Substitutions in a nanobody against a Paraglaciecola protein

Our target is an integrase DNA-binding domain-containing protein from Paraglaciecola, possibly just one domain of it: MPENRLKFTLRRLEKLEPVVKRTKFYDTENKGLVLEMFPTGAKFFRTIKRDGSSNRLITVTIGEFPSVTVEMAIKRHCELISEIINGID

Our starting nanobody, numbered sequentially along the chain, is: EVQLQASGGGFVQPGGSLRLSCAASGATVSLYSVGWFRQAPGKEREFVSAIDGDNPDEHYYADSVKGRFTISRDNSKNTVYLQMNSLRAEDTATYYCAWQSSDSSSPAKTYWGQGTQVTVSS

Computed backbone of the complex, before any changes:
């Protein structure tokens, strides 16, 4: 498994140590659900999925933690994955 | 073991300049993302500036310091610098350097210096 993996929870995401560069964290429970953290402390949920038809990596921003909660991010992530698999833009 | 030594702080009047330095042992600056954070009394530590070790042309600045502060590094001296110009009272803080490995681990470890005090007052 890539490093920077953790189960996404409110407490764990709040406790992330400051980063000196843009750093991706990967949810162990939802493949392709990512939190990108900036040195400023900003944290954004993203969905990352390879599109089988184009063989390109698709990245979609879900929203900023904590205004977007972990539960909201998981819900949106699942919708996005379904849309990508079914060829819906 | 990575050890960081920050220096160059001091007392300066508003409008003045200071240059902070952060030298390391146990780490090579070109293999790290390097940056500066600061903490004023009664406030949480905040981001000031950083150089992305994987993309060294990518420099970050907090909005409050853009145009006044410049981050740089000197690989031959294994040192990162913060040039602070047009200093204001609001820049008064303890400044901490931070070095983070650029490898793919969970931010594998951020190393912190002990801090250097910057005081801007008339």
């Amino acid at each position: 498994m890539p490093e920077n993996r953790l189960k996404f929870t409110l407490r764990r995401l709040e406790k992330l140590e400051p980063v000196v560069k843009r750093t991706k964290f990967y949810d162990t429970e939802n493949k392709g659900l990512v939190l990108e953290m900036f040195p400023t402390g900003a944290k954004f949920f993203r969905t990352i999925k390879r599109d089988g038809s184009s063989n390109r990596l698709i990245t979609v921003t879900i929203g900023e933690f904590p205004s977007v909660t972990v539960e909201m991010a998981i819900k949106r992530h699942c919708e996005l994955i379904s849309e990508i698999i079914n060829g819906i833009d | 073991e990575v050890q960081l030594q920050a220096s160059g702080g001091g007392f300066v009047q508003p409008g003045g300049s200071l240059r902070l330095s952060c030298a390391a042992s146990g780490a090579t600056v070109s293999l790290y993302s390097v940056g500066w954070f600061r903490q004023a009394p009664g406030k949480e530590r905040e981001f000031v500036s950083a150089i992305d070790g994987d993309n060294p042309d990518e420099h970050y600045y907090a909005d409050s310091v853009k145009g006044r502060f410049t981050i740089s590094r000197d690989n031959s001296k294994n040192t990162v610098y913060l040039q602070m110009n047009s200093l204001r009272a609001e820049d008064t803080a303890t400044y901490y350097c931070a070095w983070q490995s650029s490898d793919s681990s969970s931010p594998a470890k951020t190393y912190w210096g002990q801090g250097t005090q910057v005081t801007v007052s008339s």

The structures and outcomes we discuss are computed rather than measured, and real binding may differ.

We first model glycine in place of Ser104 and alanine in place of Ser105, and predicted binding appears about the same. Both CDR3 residues only graze the target's N-terminus. The binder's Ser106 gains hydrogen bonds to the backbone of target Glu3 and Asn4, without evident benefit, so the starting design remains the current lead.

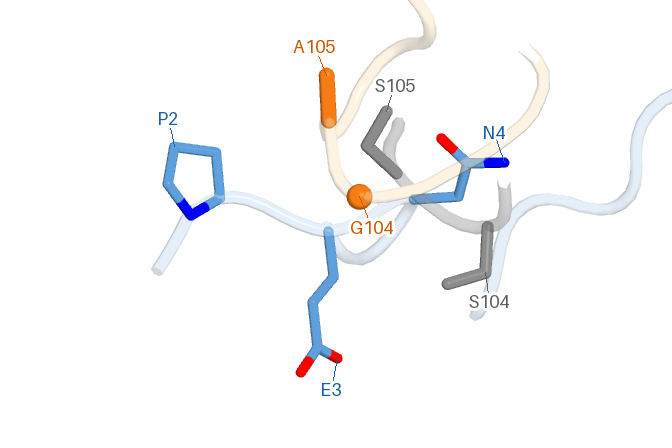
Gly104 and Ala105 near target Pro2, Glu3 and Asn4, with old side chains gray, new ones orange and target residues blue. Throughout, dashed lines are the polar contacts of just the one model drawn; the discussion ignores those that don't recur across predictions.

Next we assess aspartate in place of Ser105, arginine in place of Lys109 and leucine in place of Thr110; predicted binding is far stronger. Thr110 offers a hydrogen bond to the backbone of target Pro18, whereas leucine lies against the target's Pro18, Val19 and Val20. Covering that hydrophobic stretch plausibly helps, since the other two new residues make no lasting contact, but the three come together. This becomes the current lead.

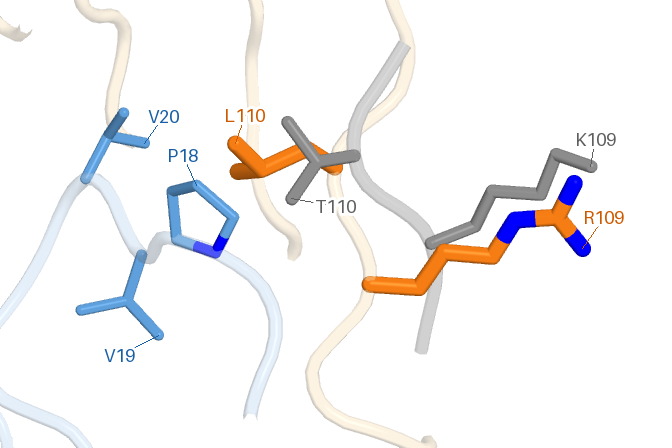
Leu110 and Arg109, with target Pro18, Val19 and Val20.

For tyrosine in place of Glu58 and serine in place of Pro107, the computed consequence is that binding worsens. CDR2 gives up the salt bridge from Glu58 to target Arg22, and serine only brushes target Glu3, where the proline ring rests.

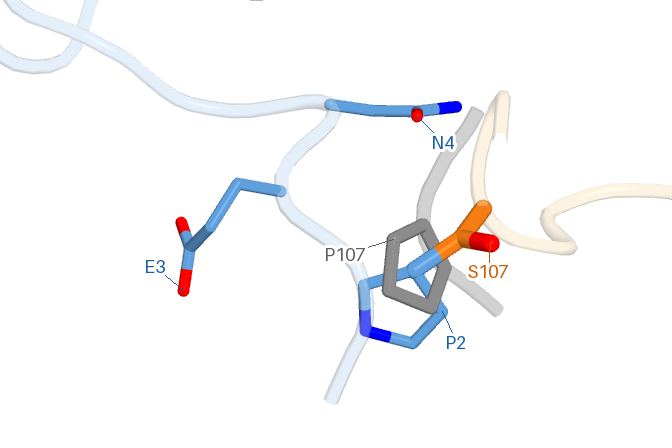
Serine in place of Pro107, with target Pro2, Glu3 and Asn4.

Carrying valine in place of Ile51, serine in place of Asp105 and alanine in place of Ser106, the nanobody is expected to bind much like the current lead, which stays. These positions touch the target lightly or not at all, and Asp105 looks dispensable.

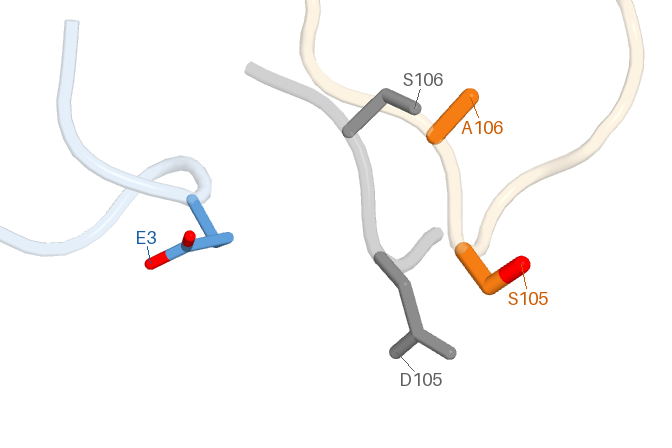
Ala106 and Ser105, with target Glu3.

On this prediction, arginine in place of Ser33, threonine in place of Ala50 and arginine in place of Pro107 would make binding far weaker. The small CDR1 serine fits against target Val20 and Lys21, where arginine may be too long to settle. Packing on target Glu3 also fades, and threonine's new hydrogen bond to the target backbone does not compensate.

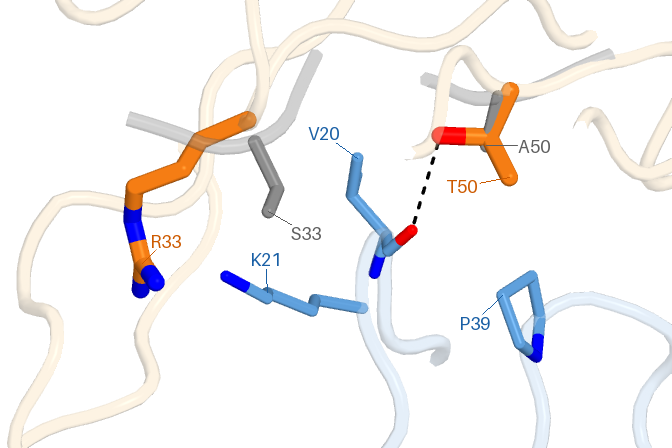
Thr50 and Arg33, with target Val20, Lys21 and Pro39.

Here we model threonine in place of Ser33, leucine in place of Gly35 and isoleucine in place of Pro107, and they appear to impair predicted binding severely. No reliable arrangement of the complex emerges. Ser33 and Gly35 both sit beside target Val20, so crowding is a possible cause.

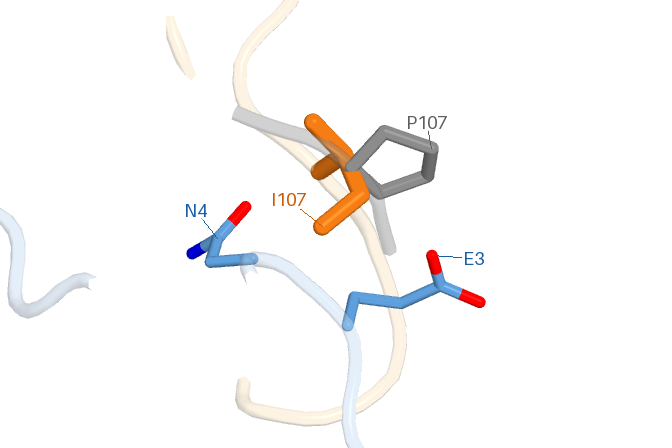
Ile107, overlaid on the earlier pose, with target Glu3 and Asn4.

We then assess aspartate in place of Leu31 and alanine in place of Ser106; this variant is predicted to bind more strongly. Position 31, in CDR1, makes no stable contact before or after, and alanine only skims target Asn4, so their own contacts do not explain the gain. The effect may be indirect: target Lys21 gains a salt bridge with binder Asp52 and a backbone hydrogen bond with binder Gln100, though it loses its bond to binder Ser102. We carry this forward as the current lead.

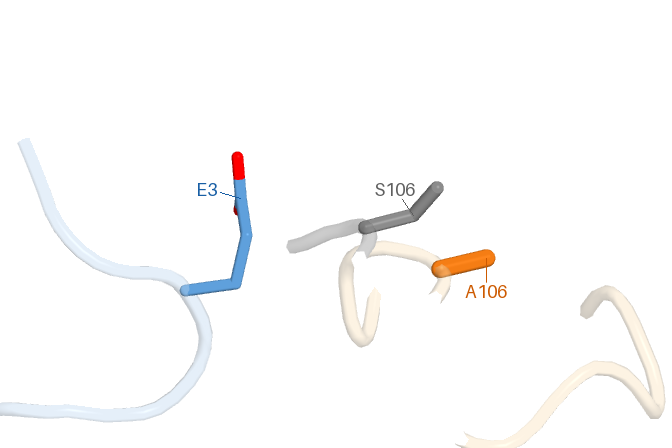
Alanine in place of Ser106, with target Glu3.

With glutamate in place of Gly35, tyrosine in place of Asp54 and aspartate in place of Ser101, computed binding worsens sharply. The binder cannot be placed with confidence. Presumably it suffers from losing Asp54's salt bridge to target Lys21, from putting a charge beside the target's nonpolar Val20, or both.

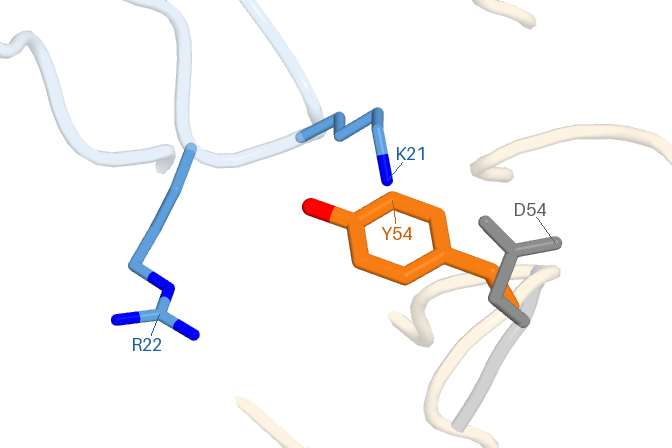
Tyr54, overlaid on the earlier pose, with target Lys21 and Arg22.

Carrying methionine in place of Glu58 and tyrosine in place of Pro107, the nanobody is predicted to be a much weaker binder. Tyrosine reaches beyond target Glu3 to Asn4 and Phe25. But neutral methionine cannot keep the salt bridge to target Arg22, and binder Asp52 loses its bridge too. Extra packing seems a poor trade for paired charges.

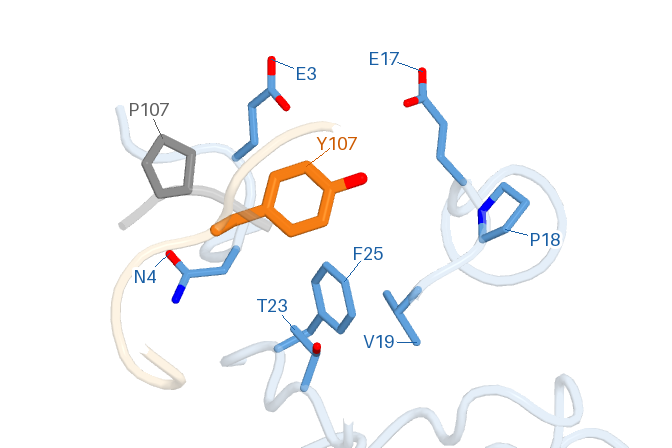
Tyr107 among target residues including Glu3, Asn4 and Phe25.

On this prediction, isoleucine in place of Val34, arginine in place of Ser101 and tyrosine in place of Asp103 would make little difference to binding. All three only brush target Val20 or Lys21, which may be why their bulk is tolerated. The current lead stays.

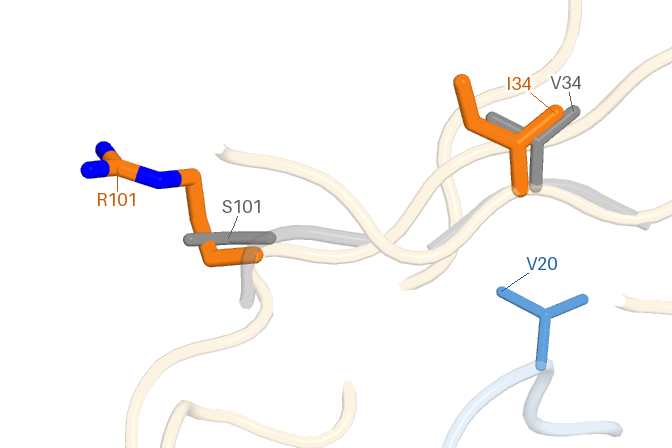
Ile34 and Arg101, with target Val20.

What we model now is tyrosine in place of Ser33, leucine in place of Trp99 and lysine in place of Pro107, and predicted binding falls steeply. With no dependable pose, we can only suspect that an aromatic ring overfills serine's space against target Val20 and Lys21.

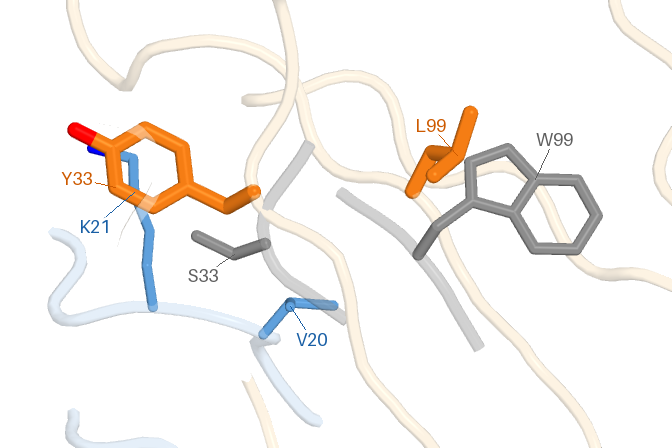
Tyr33 and Leu99, with target Val20 and Lys21.

Assessed with glutamate in place of Asp52 and isoleucine in place of Gln100, the nanobody binds far less strongly in the model. Glutamine hydrogen-bonds to target Thr23 and the backbone of target Val20 and Lys21, which isoleucine's side chain cannot do. The longer acid at 52 switches its salt bridge from target Lys21 to Arg22, and binder Glu58 loses its own. Reach seems to matter as well as charge.

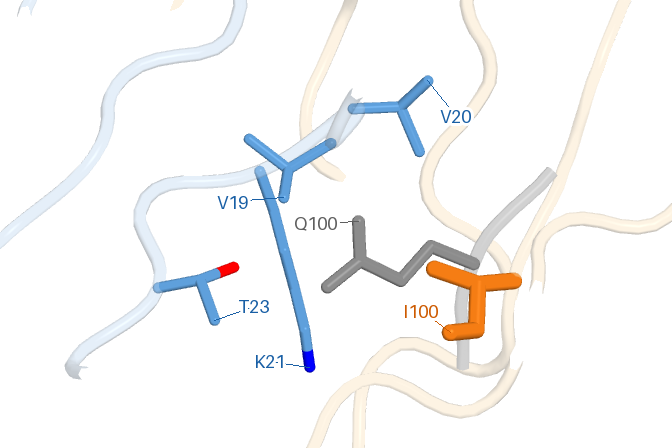
Ile100, with target Val19, Val20, Lys21 and Thr23.

For tyrosine in place of Glu58 and threonine in place of Leu110, the predicted consequence is much worse binding. The bridge to target Arg22 goes, threonine scarcely reaches target Pro18 and Val20, and the binder's Phe37 and Ala50 lose their packing on that valine. The drop exceeds that of the earlier Tyr58 variant, which supports a role for leucine without isolating it.

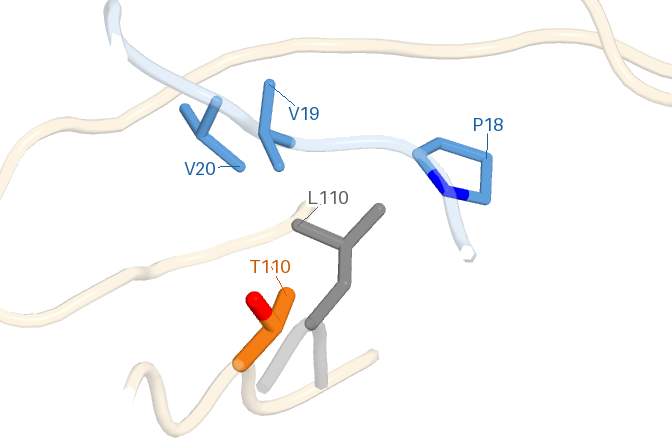
Thr110, with target Pro18, Val19 and Val20.

Carrying threonine in place of Val34, leucine in place of Gly35 and phenylalanine in place of Glu58, the variant is expected to bind far more weakly. Its placement is uncertain, but it repeats two suspect changes: bulk beside target Val20 and removal of the acid facing target Arg22.

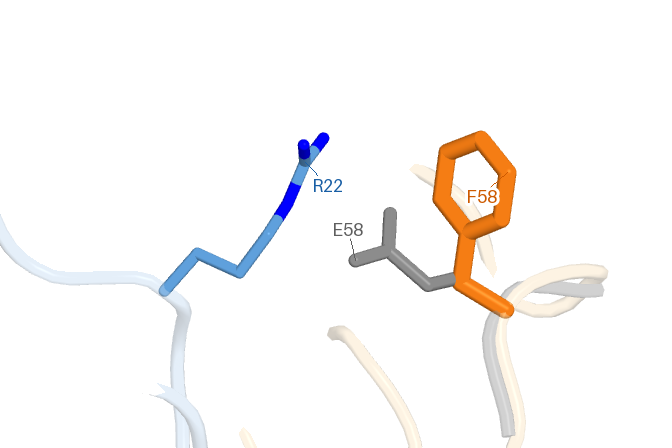
Phe58, overlaid on the earlier pose, with target Arg22.

On this prediction, aspartate in place of Ser33, leucine in place of Ile51 and tryptophan in place of Asp52 would weaken binding greatly. No convincing complex forms. Tryptophan cannot replace the salt bridge to target Lys21, and an acid at 33 may sit badly against target Val20.

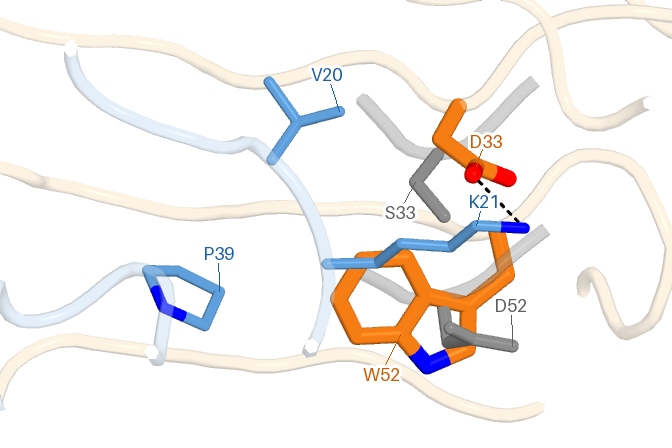
Asp33 and Trp52, with target Val20, Lys21 and Pro39.

We model glycine in place of Asp54, valine in place of Ser102 and phenylalanine in place of Pro107, and they appear to impair predicted binding. Target Lys21 loses a salt bridge and gains a hydrogen bond from the new valine's backbone, probably a lesser partner for its charge. Phenylalanine gives up proline's packing on target Glu3.

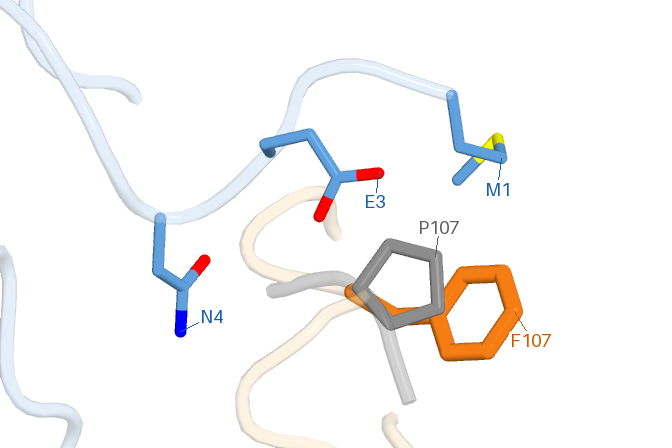
Phe107, with target Met1, Glu3 and Asn4.

We assess valine in place of Gly35 and glycine in place of Ala108; predicted binding is far weaker, with no trustworthy pose. In the current lead, Ala108 rests on target Phe25 while its backbone hydrogen-bonds to target Asn4. Glycine removes that methyl group and may loosen CDR3, while valine may crowd target Val20.

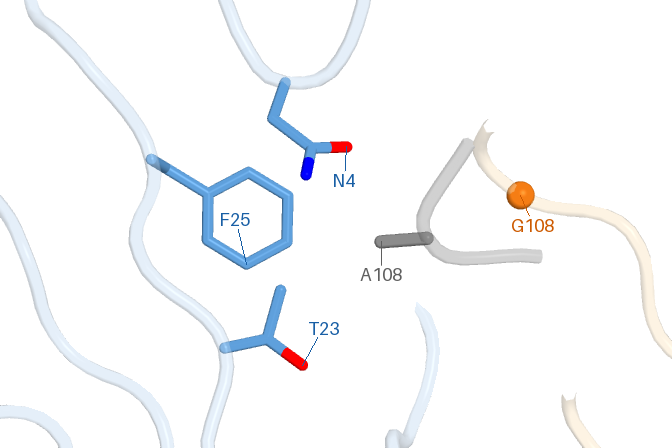
Gly108, overlaid on the earlier pose, with target Asn4, Thr23 and Phe25.

With tyrosine in place of Gly35 and lysine in place of Pro107, computed binding worsens greatly. The model settles on no clear pose. A large ring may not fit beside target Val20, and lysine lacks the rigidity that may hold CDR3 against target Glu3.

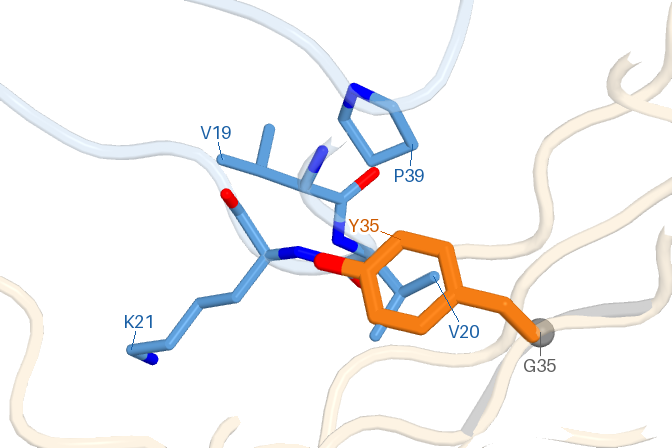
Tyr35, overlaid on the earlier pose, with target Val19, Val20, Lys21 and Pro39.

Carrying alanine in place of Gly35, leucine in place of Pro107 and methionine in place of Leu110, the nanobody is predicted to be a far weaker binder. Alanine now presses on target Val20, leucine spreads over target Pro2, Glu3 and Phe25, and methionine trades target Pro18 for Val19. Yet binder Phe37 and Ala50 lose their hold on target Val20, and binder Asp52 loses its salt bridge. The new contacts may displace better ones.

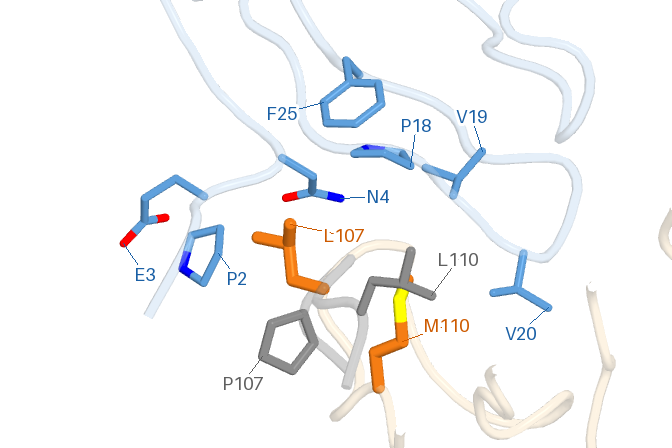
Leu107 and Met110, with target residues including Glu3, Pro18, Val20 and Phe25.

The best design overall therefore carries Asp31, Asp105, Ala106, Arg109 and Leu110. It has a confidently modeled interface and is predicted to bind far better than the start: EVQLQASGGGFVQPGGSLRLSCAASGATVSDYSVGWFRQAPGKEREFVSAIDGDNPDEHYYADSVKGRFTISRDNSKNTVYLQMNSLRAEDTATYYCAWQSSDSDAPARLYWGQGTQVTVSS

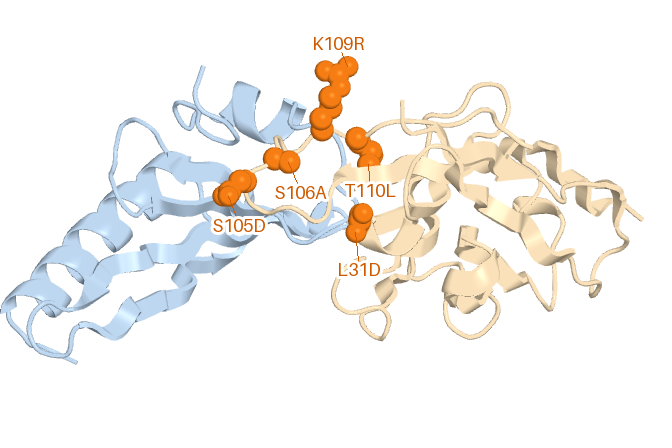
The final complex, with the target pale blue, the binder pale orange and side chains that differ from the start as orange spheres.

So what does this target want? Since every variant combines substitutions, our reading of each position is an inference. The predictions favor hydrophobic cover for the target's Pro18 to Val20 loop, from binder Leu110, Phe37 and Ala50, and aromatic cover for target Pro39 and Thr40, from framework Phe47 and Tyr60. They favor CDR2 acids of suitable length, with Asp52 and Asp54 facing target Lys21 and Glu58 facing target Arg22. In CDR3, they favor Gln100 for hydrogen bonds to the target backbone, and compact Pro107 and Ala108 against target Glu3, Asn4 and Phe25.

The predictions tolerate changes at binder positions 103 to 106. They disfavor enlarging the binder's Ser33 or Gly35, replacing its Pro107, or trading its salt bridges and hydrogen bonds for nonpolar bulk.